Biochemist: An arginine stands out at this site, on a strand just past a loop rich in isoleucine. The target is a DUF2147 domain-containing protein from Bacteroidota: MQKNLILSILLIMSWLFIKAQDFTEADKVRGIWFTEDNKSTVEIYRAKNGKYYGKITWLKNPLEEDGTPKVDDQNPDPSKRKEPLIGLLILKGFEYRGNGIYKDGTIYDPDNGKTYSCIMTLTDINHLDIRGYIGISLIGRTTEWVRKKQ

The starting design is a 71-residue minibinder: RRYRREDERNKELGLLYLKANGASPEVIKAVKKLIKRYKKARANEDDEELQEKYEEAQDEYQEAFDKWKAQ

The predicted pose of the binder on its target:
């Protein structure tokens, strides 16, 4: 009887260790990333639902010529077209699949107002491949984001 | 460089994959059109009309693909 209780405790502890290790690897994508063109930064974070999201945190050119902030003016929803680009959520709902790969998310491109299916691959701690695609991943485009050093 | 040459090759492979996996005739037609529009857009990055036509082909392919998957 004592052996069954000890075994149950050890199994519970091993479950807790496995969960902590999973988040440790998955959380390596968190932080601030320069987009490939170096014209913006995106902060990637984990939400309460365990999925990863990203928002624009900085723009190289944050203002229009008239001094007003750049806004999401290509958004397909007219009610959202005055929302600022800084703070805009552009990466949504990514799920970690191991080996630095994050799937089943989307990327929003405010330049054309379009949303694409997306895979992120953390190729090393400072380099993130962003593959946006339509339908299957072969019909897509990959860009590389570089971690902003703090 | 807005477009990369390997993306063209990957789209051609994607066409073969879609055929092998029984994609509808509408999907096949849409992805063939997409590849043609991509080639023109990549060769003429400053031509706004060709960029818009490529984006239209993307939308048409997305719609065809979603319809096929819903069946």
């Amino acid at each position: 009887m004592q052996k069954n209780l000890i075994l149950s405790i050890l199994l519970i502890m091993s479950w807790l260790f496995i969960k902590a290790q999973d988040f440790t690897e998955a959380d390596k994508v968190r932080g601030i990333w320069f987009t490939e063109d170096n014209k913006s930064t995106v902060e990637i974070y984990r939400a309460k639902n365990g999925k990863y999201y990203g928002k624009i945190t900085w723009l190289k050119n944050p203002l229009e010529e008239d001094g007003t902030p750049k806004v999401d003016d290509q958004n397909p929803d007219p009610s959202k077209r005055k929302e600022p680009l800084i703070g805009l959520l552009i990466l949504k709902g990514f799920e970690y699949r191991g080996n630095g790969i994050y799937k089943d998310g989307t990327i929003y491109d405010p330049d054309n107002g379009k949303t694409y299916s997306c895979i992120m691959t953390l190729t090393d701690i400072n380099h993130l491949d962003i593959r946006g695609y339509i339908g299957i991943s072969l019909i897509g485009r990959t860009t590389e984001w570089v971690r902003k050093k703090q | 460089r807005r477009y990369r040459r390997e993306d063209e090759r990957n789209k051609e492979l994607g066409l073969l994959y879609l055929k092998a996996n029984g994609a509808s005739p509408e999907v096949i037609k849409a992805v063939k059109k997409l590849i043609k529009r991509y080639k023109k857009a990549r060769a003429n990055e400053d031509d706004e009309e060709l960029q818009e036509k490529y984006e239209e082909a993307q939308d048409e392919y997305q719609e065809a693909f979603d319809k096929w998957k819903a069946q």

How do they meet?

Structural biologist: That arginine, target R141, lies against binder D7. Binder helices 1 and 3 cover the target's greasy loop, I134 to I139, with salt bridges to target E36, K114 and R131 around it. Apart from E36, every target residue I mention is numbered above 100. All structures and binding outcomes here are computed, not measured.

Biochemist: Each trial is compared with the reference, the best design so far. What is the expected effect of N10L+K11L+Y61F?

Structural biologist: It is expected to enhance binding, and becomes the reference. On helix 1, the leucines inherit contacts with target L138 and I139. On helix 3, F61 gives up tyrosine's hydrogen bond to the I134 backbone but still rests against I134 and I139. A better hydrophobic match probably helps, though no single mutation can take the credit.

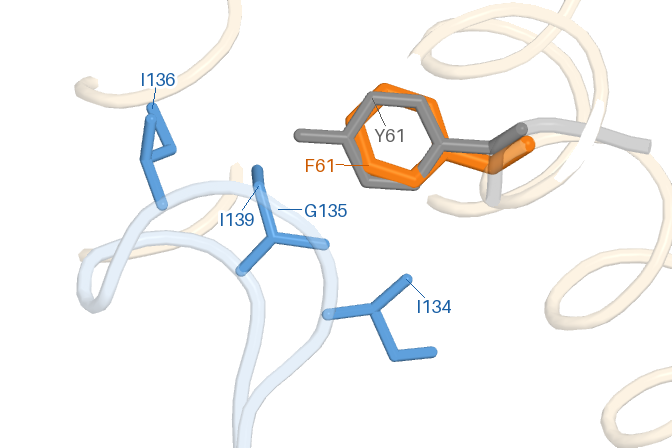
Y61F beside target I134, G135, I136 and I139, with the old side chain gray, the new orange and target residues blue. In every panel, a dashed line is a polar contact in that particular model; the discussion ignores those that don't recur across predictions.

Biochemist: Would you expect Q58H+F65N to loosen the binder's hold?

Structural biologist: Yes, the predicted hold loosens greatly, and no reliable pose emerges. In the reference, these helix 3 residues cover target I134, G135 and I136, and Q58 hydrogen-bonds to Y116. Losing either that bond or the phenyl ring could be responsible.

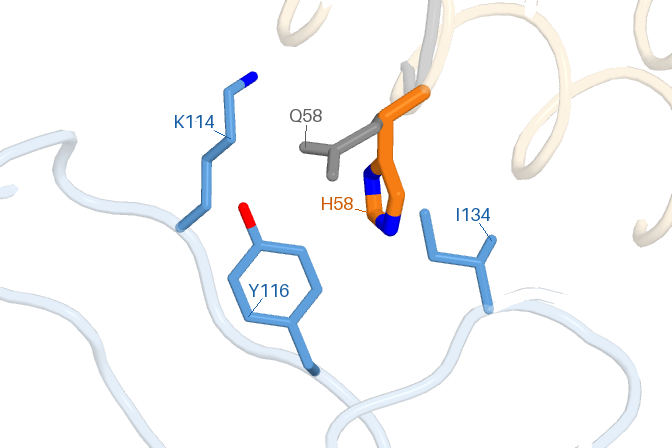
Q58H laid onto the reference pose, near target K114, Y116 and I134.

Biochemist: How would R4W+L10S+Q58M change engagement with the target?

Structural biologist: It weakens the modelled engagement. In the binder's opening loop, W4 only grazes target R141, whereas arginine pairs with E36 and bonds to the T142 backbone. M58 loses the bond to Y116. S10 gains hydrogen bonds to R131 and the L138 backbone, apparently too little to compensate.

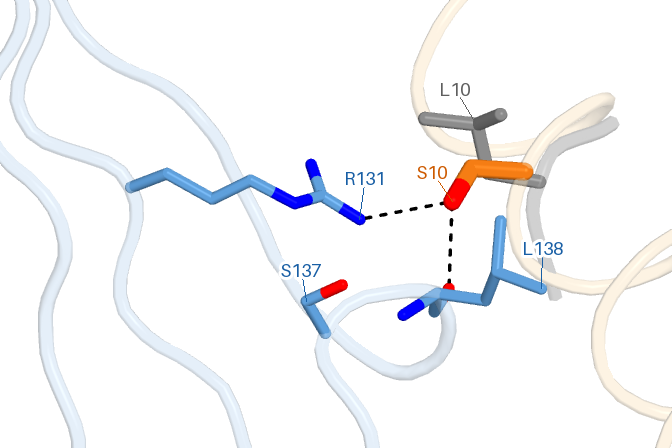
L10S beside target R131, S137 and L138.

Biochemist: Does D7N+Y54N+E55P cost us anything?

Structural biologist: Yes, much of the predicted binding is lost, and the binder cannot be placed with confidence. N7 lacks the charge that pairs D7 with target R131. Proline replaces a glutamate bonded to N112 and may distort helix 3, while Y54 has only a faint R141 contact to lose.

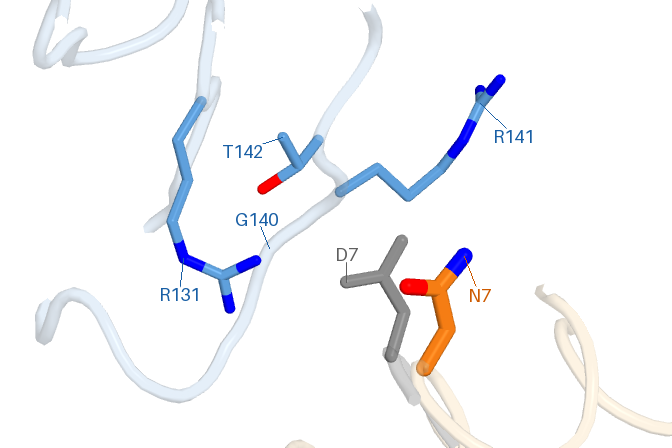
D7N laid onto the reference pose, near target R131, R141 and T142.

Biochemist: Is Q51H+E52K better, worse or the same as the reference?

Structural biologist: Better, by prediction, so both helix 3 mutations carry forward. Neither original residue touches the target steadily; H51 now brushes R141, and K52 makes no lasting contact. Elsewhere, the backbone of binder R1 gains a bond to target E36. These contacts do not clearly explain the gain.

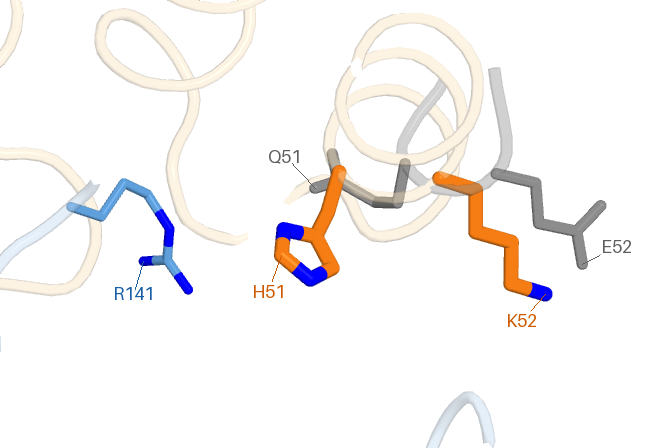
Q51H+E52K with target R141.

Biochemist: What effect should L18M+F65T have?

Structural biologist: It is expected to diminish binding sharply. M18, on helix 1, still meets target I136, but T65 keeps only G135, losing I136, and the pose shifts. Threonine may be too small to replace the ring.

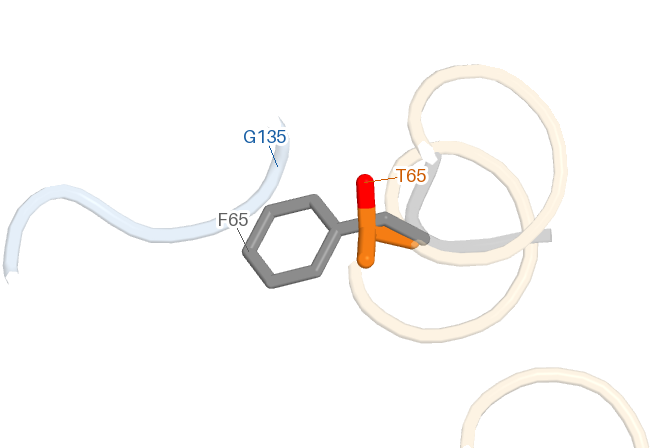
F65T near target G135, with the old binder laid onto the new pose.

Biochemist: Would R4T+L10D loosen the hold?

Structural biologist: Yes, severely in the prediction. T4 loses arginine's contact with target T142. D10 forms a salt bridge with R131 but abandons L138, so the new charge pair seems a poor exchange for what the two positions surrender.

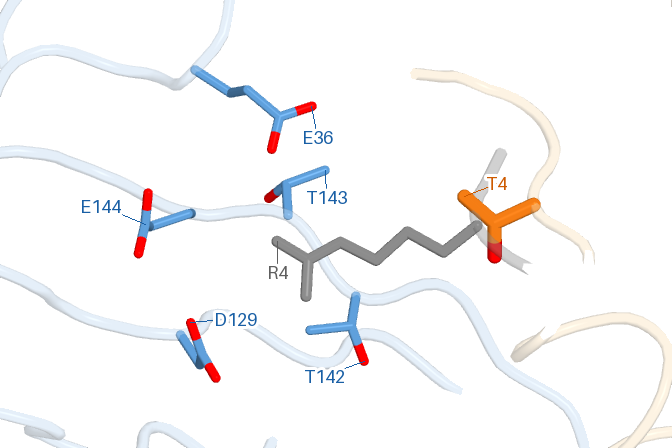
R4T with target E36, T142, T143 and E144.

Biochemist: How would R2K+L11P+Y17D alter engagement?

Structural biologist: Computed engagement becomes far weaker. K2, in the opening loop, retains the backbone bond to target R141. However, P11 scarcely reaches I139, and D17 keeps I136 but loses L138. Proline probably disturbs helix 1, and a short carboxylate is ill suited to these greasy neighbours.

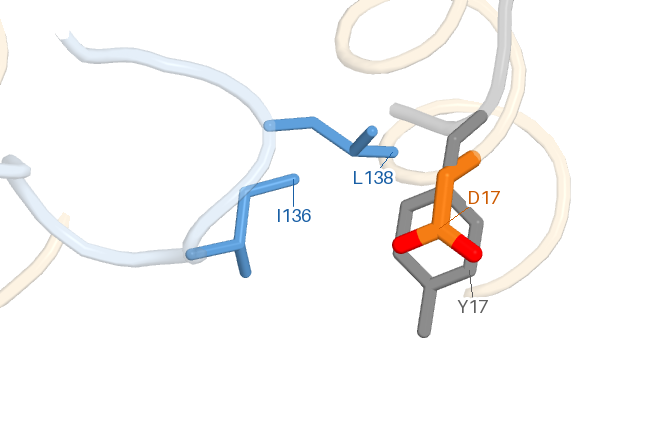
Y17D beside target I136 and L138.

Biochemist: Is there a cost to R4N+L10A?

Structural biologist: Yes, a large predicted loss. N4 lets go of target T142, and the binder's first three residues lose contacts with E36 and R141. A10 still touches L138, with less side chain to offer. I suspect both a looser opening loop and thinner packing.

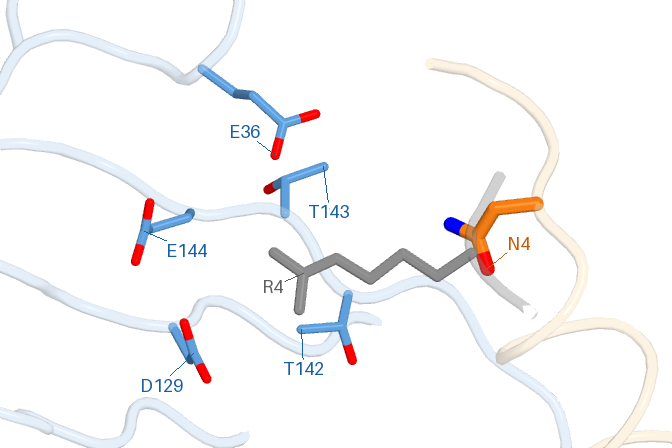
R4N with target E36, T142, T143 and E144.

Biochemist: Is R2K+Y17R+S24T better than the reference, worse or the same?

Structural biologist: It is predicted to be better, and becomes the reference. K2 keeps its backbone bond to target R141 without the close approach of positive charges seen with R2. R17 preserves packing against I136 and L138, plausibly through its long hydrocarbon stem. Loop position 24 has no steady contact either way. Reduced repulsion may help, but this trial does not isolate it.

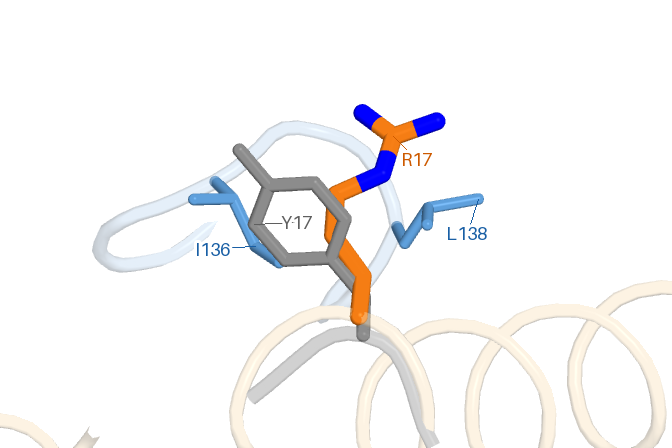
Y17R beside target I136 and L138.

Biochemist: What do you expect from L18Q+Q58I+F61L?

Structural biologist: Greatly diminished binding is predicted, with no dependable pose. In the reference, L18 and F61 together cover target I134, I136 and I139, while Q58 bonds to Y116. Adding polarity at 18, removing it at 58 and shrinking 61 could each spoil that fit.

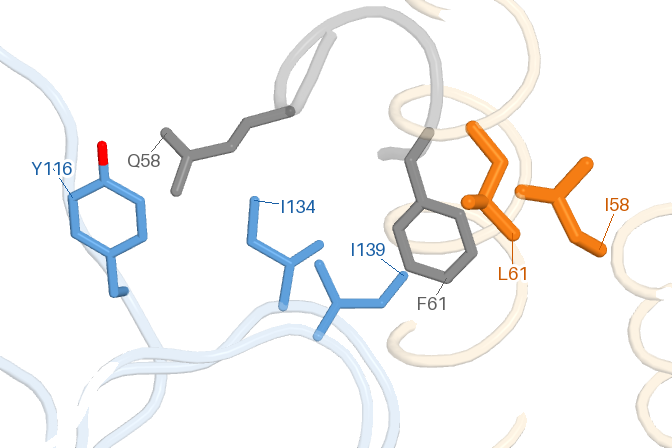
Q58I+F61L with target Y116, I134 and I139.

Biochemist: Would you expect a looser hold from R4S+L10F?

Structural biologist: Yes, far looser by prediction, and the placement is uncertain. Serine cannot reproduce arginine's salt bridge to target E36. Phenylalanine might crowd the spot where L10 meets L138, but that is conjecture without a trustworthy structure.

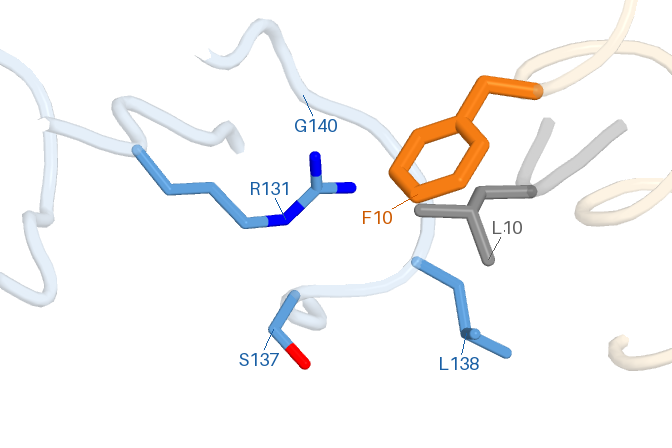
L10F with target R131, S137, L138 and G140.

Biochemist: What does R4M+L34I+E55A do to engagement?

Structural biologist: It weakens it in the model. M4 loses the bridge to target E36. A55 removes a negative charge near D109, but also forfeits hydrogen bonds with N112 and K114. On helix 2, either residue at 34 merely skims I139, so the lost polar contacts seem the likelier cause.

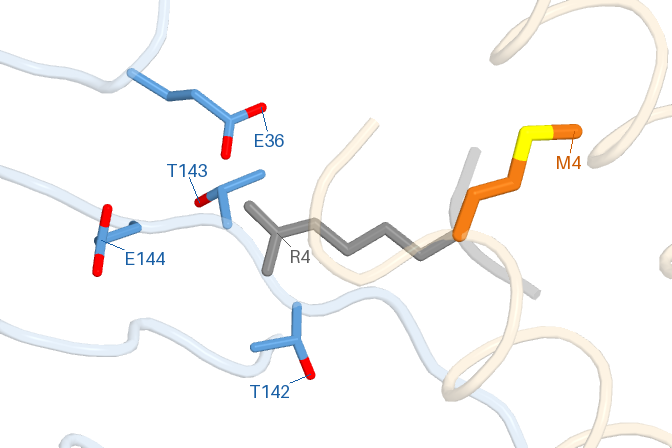
R4M with target E36, T142, T143 and E144.

Biochemist: Does R4T+R17N+D59E cost any binding?

Structural biologist: Yes, the expected loss is heavy, and no convincing pose appears. T4 has no charge to offer target E36, and N17 lacks the long stem that could cover I136 and L138. On helix 3, E59 keeps the charge that pairs D59 with K114, though at a different reach.

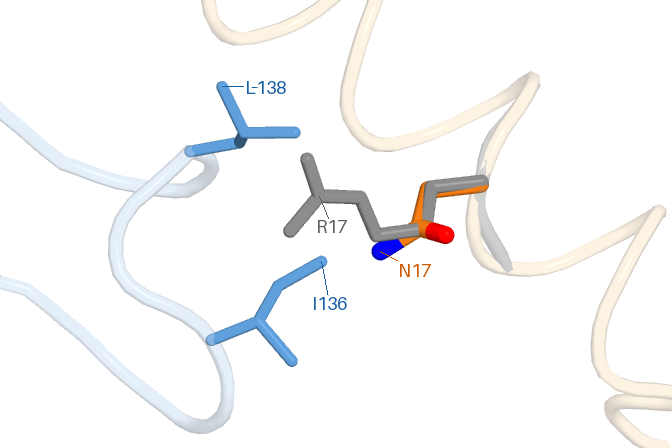
R17N laid onto the reference pose, near target I136 and L138.

Biochemist: How does Y38L+F65V compare with the reference?

Structural biologist: Its predicted binding is far worse, and it adopts a different pose. On helix 2, L38 loses tyrosine's contact with target R141, while V65 keeps I136 but loses G135. Flat rings often lie well against arginine and glycine, which may be why smaller, branched replacements fall short.

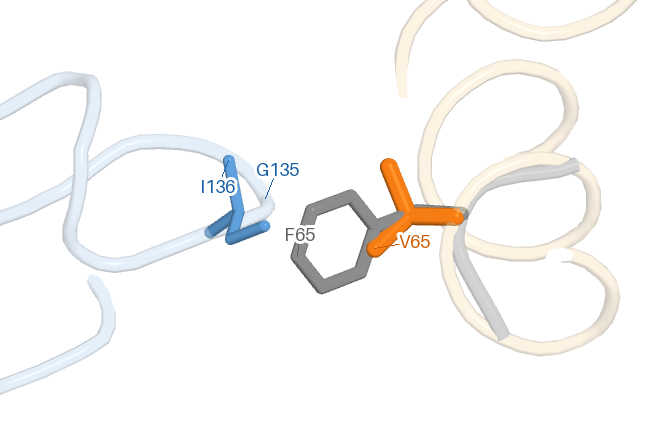
F65V near target G135 and I136, with the old binder laid onto the new pose.

Biochemist: What is the expected effect of R4E+Y38R?

Structural biologist: It is expected to diminish binding. Neither new residue holds a steady contact, so the bridge to target E36 and position 38's packing on R141 both disappear. Each now carries the same charge as its former partner, which could keep them apart.

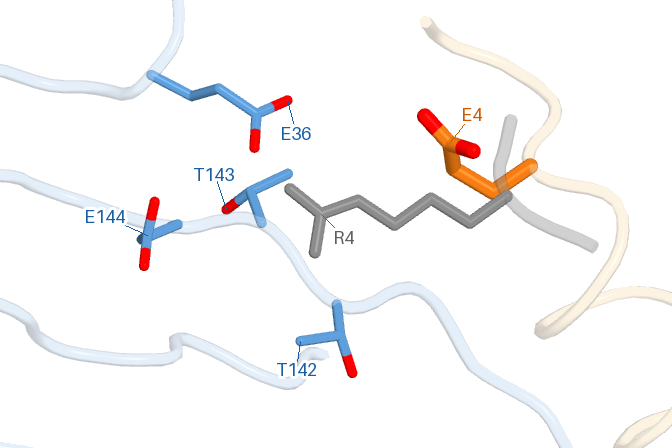
R4E with target E36, T142, T143 and E144.

Biochemist: Which design is best overall?

Structural biologist: The one carrying R2K+N10L+K11L+Y17R+S24T+Q51H+E52K+Y61F. It is predicted to bind far better than the start, with a confidently modelled interface: RKYRREDERLLELGLLRLKANGATPEVIKAVKKLIKRYKKARANEDDEELHKKYEEAQDEFQEAFDKWKAQ

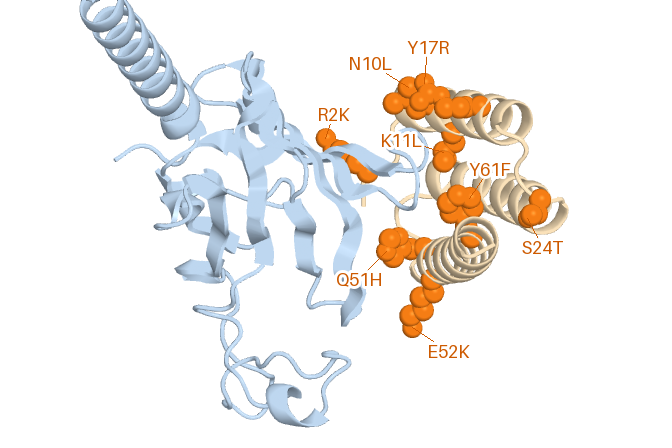
The final complex, with the target pale blue, the binder pale orange and side chains that differ from the start as orange spheres.

Biochemist: So what does this target want from a binder?

Structural biologist: The predictions favor hydrophobic cover for the target loop from I134 to I139: binder leucines at 10, 11, 13 and 18, phenylalanines at 61 and 65, and a long side chain such as arginine or tyrosine at 17.

Around that patch, they favor matched partners: binder R4 for target E36 or the T142 backbone, D7 for R131, Q58 for Y116, D59 for K114 and E55 for N112. Target R141 is met by binder Y3, D7, Y38 and the backbone of K2.

They argue against prolines in the contacting helices, small residues at 65, short polar ones at 10 or 17, and replacing R4 or Y38. Every variant lacking R4 fares worse, but since mutations always come in groups, each preference remains an inference.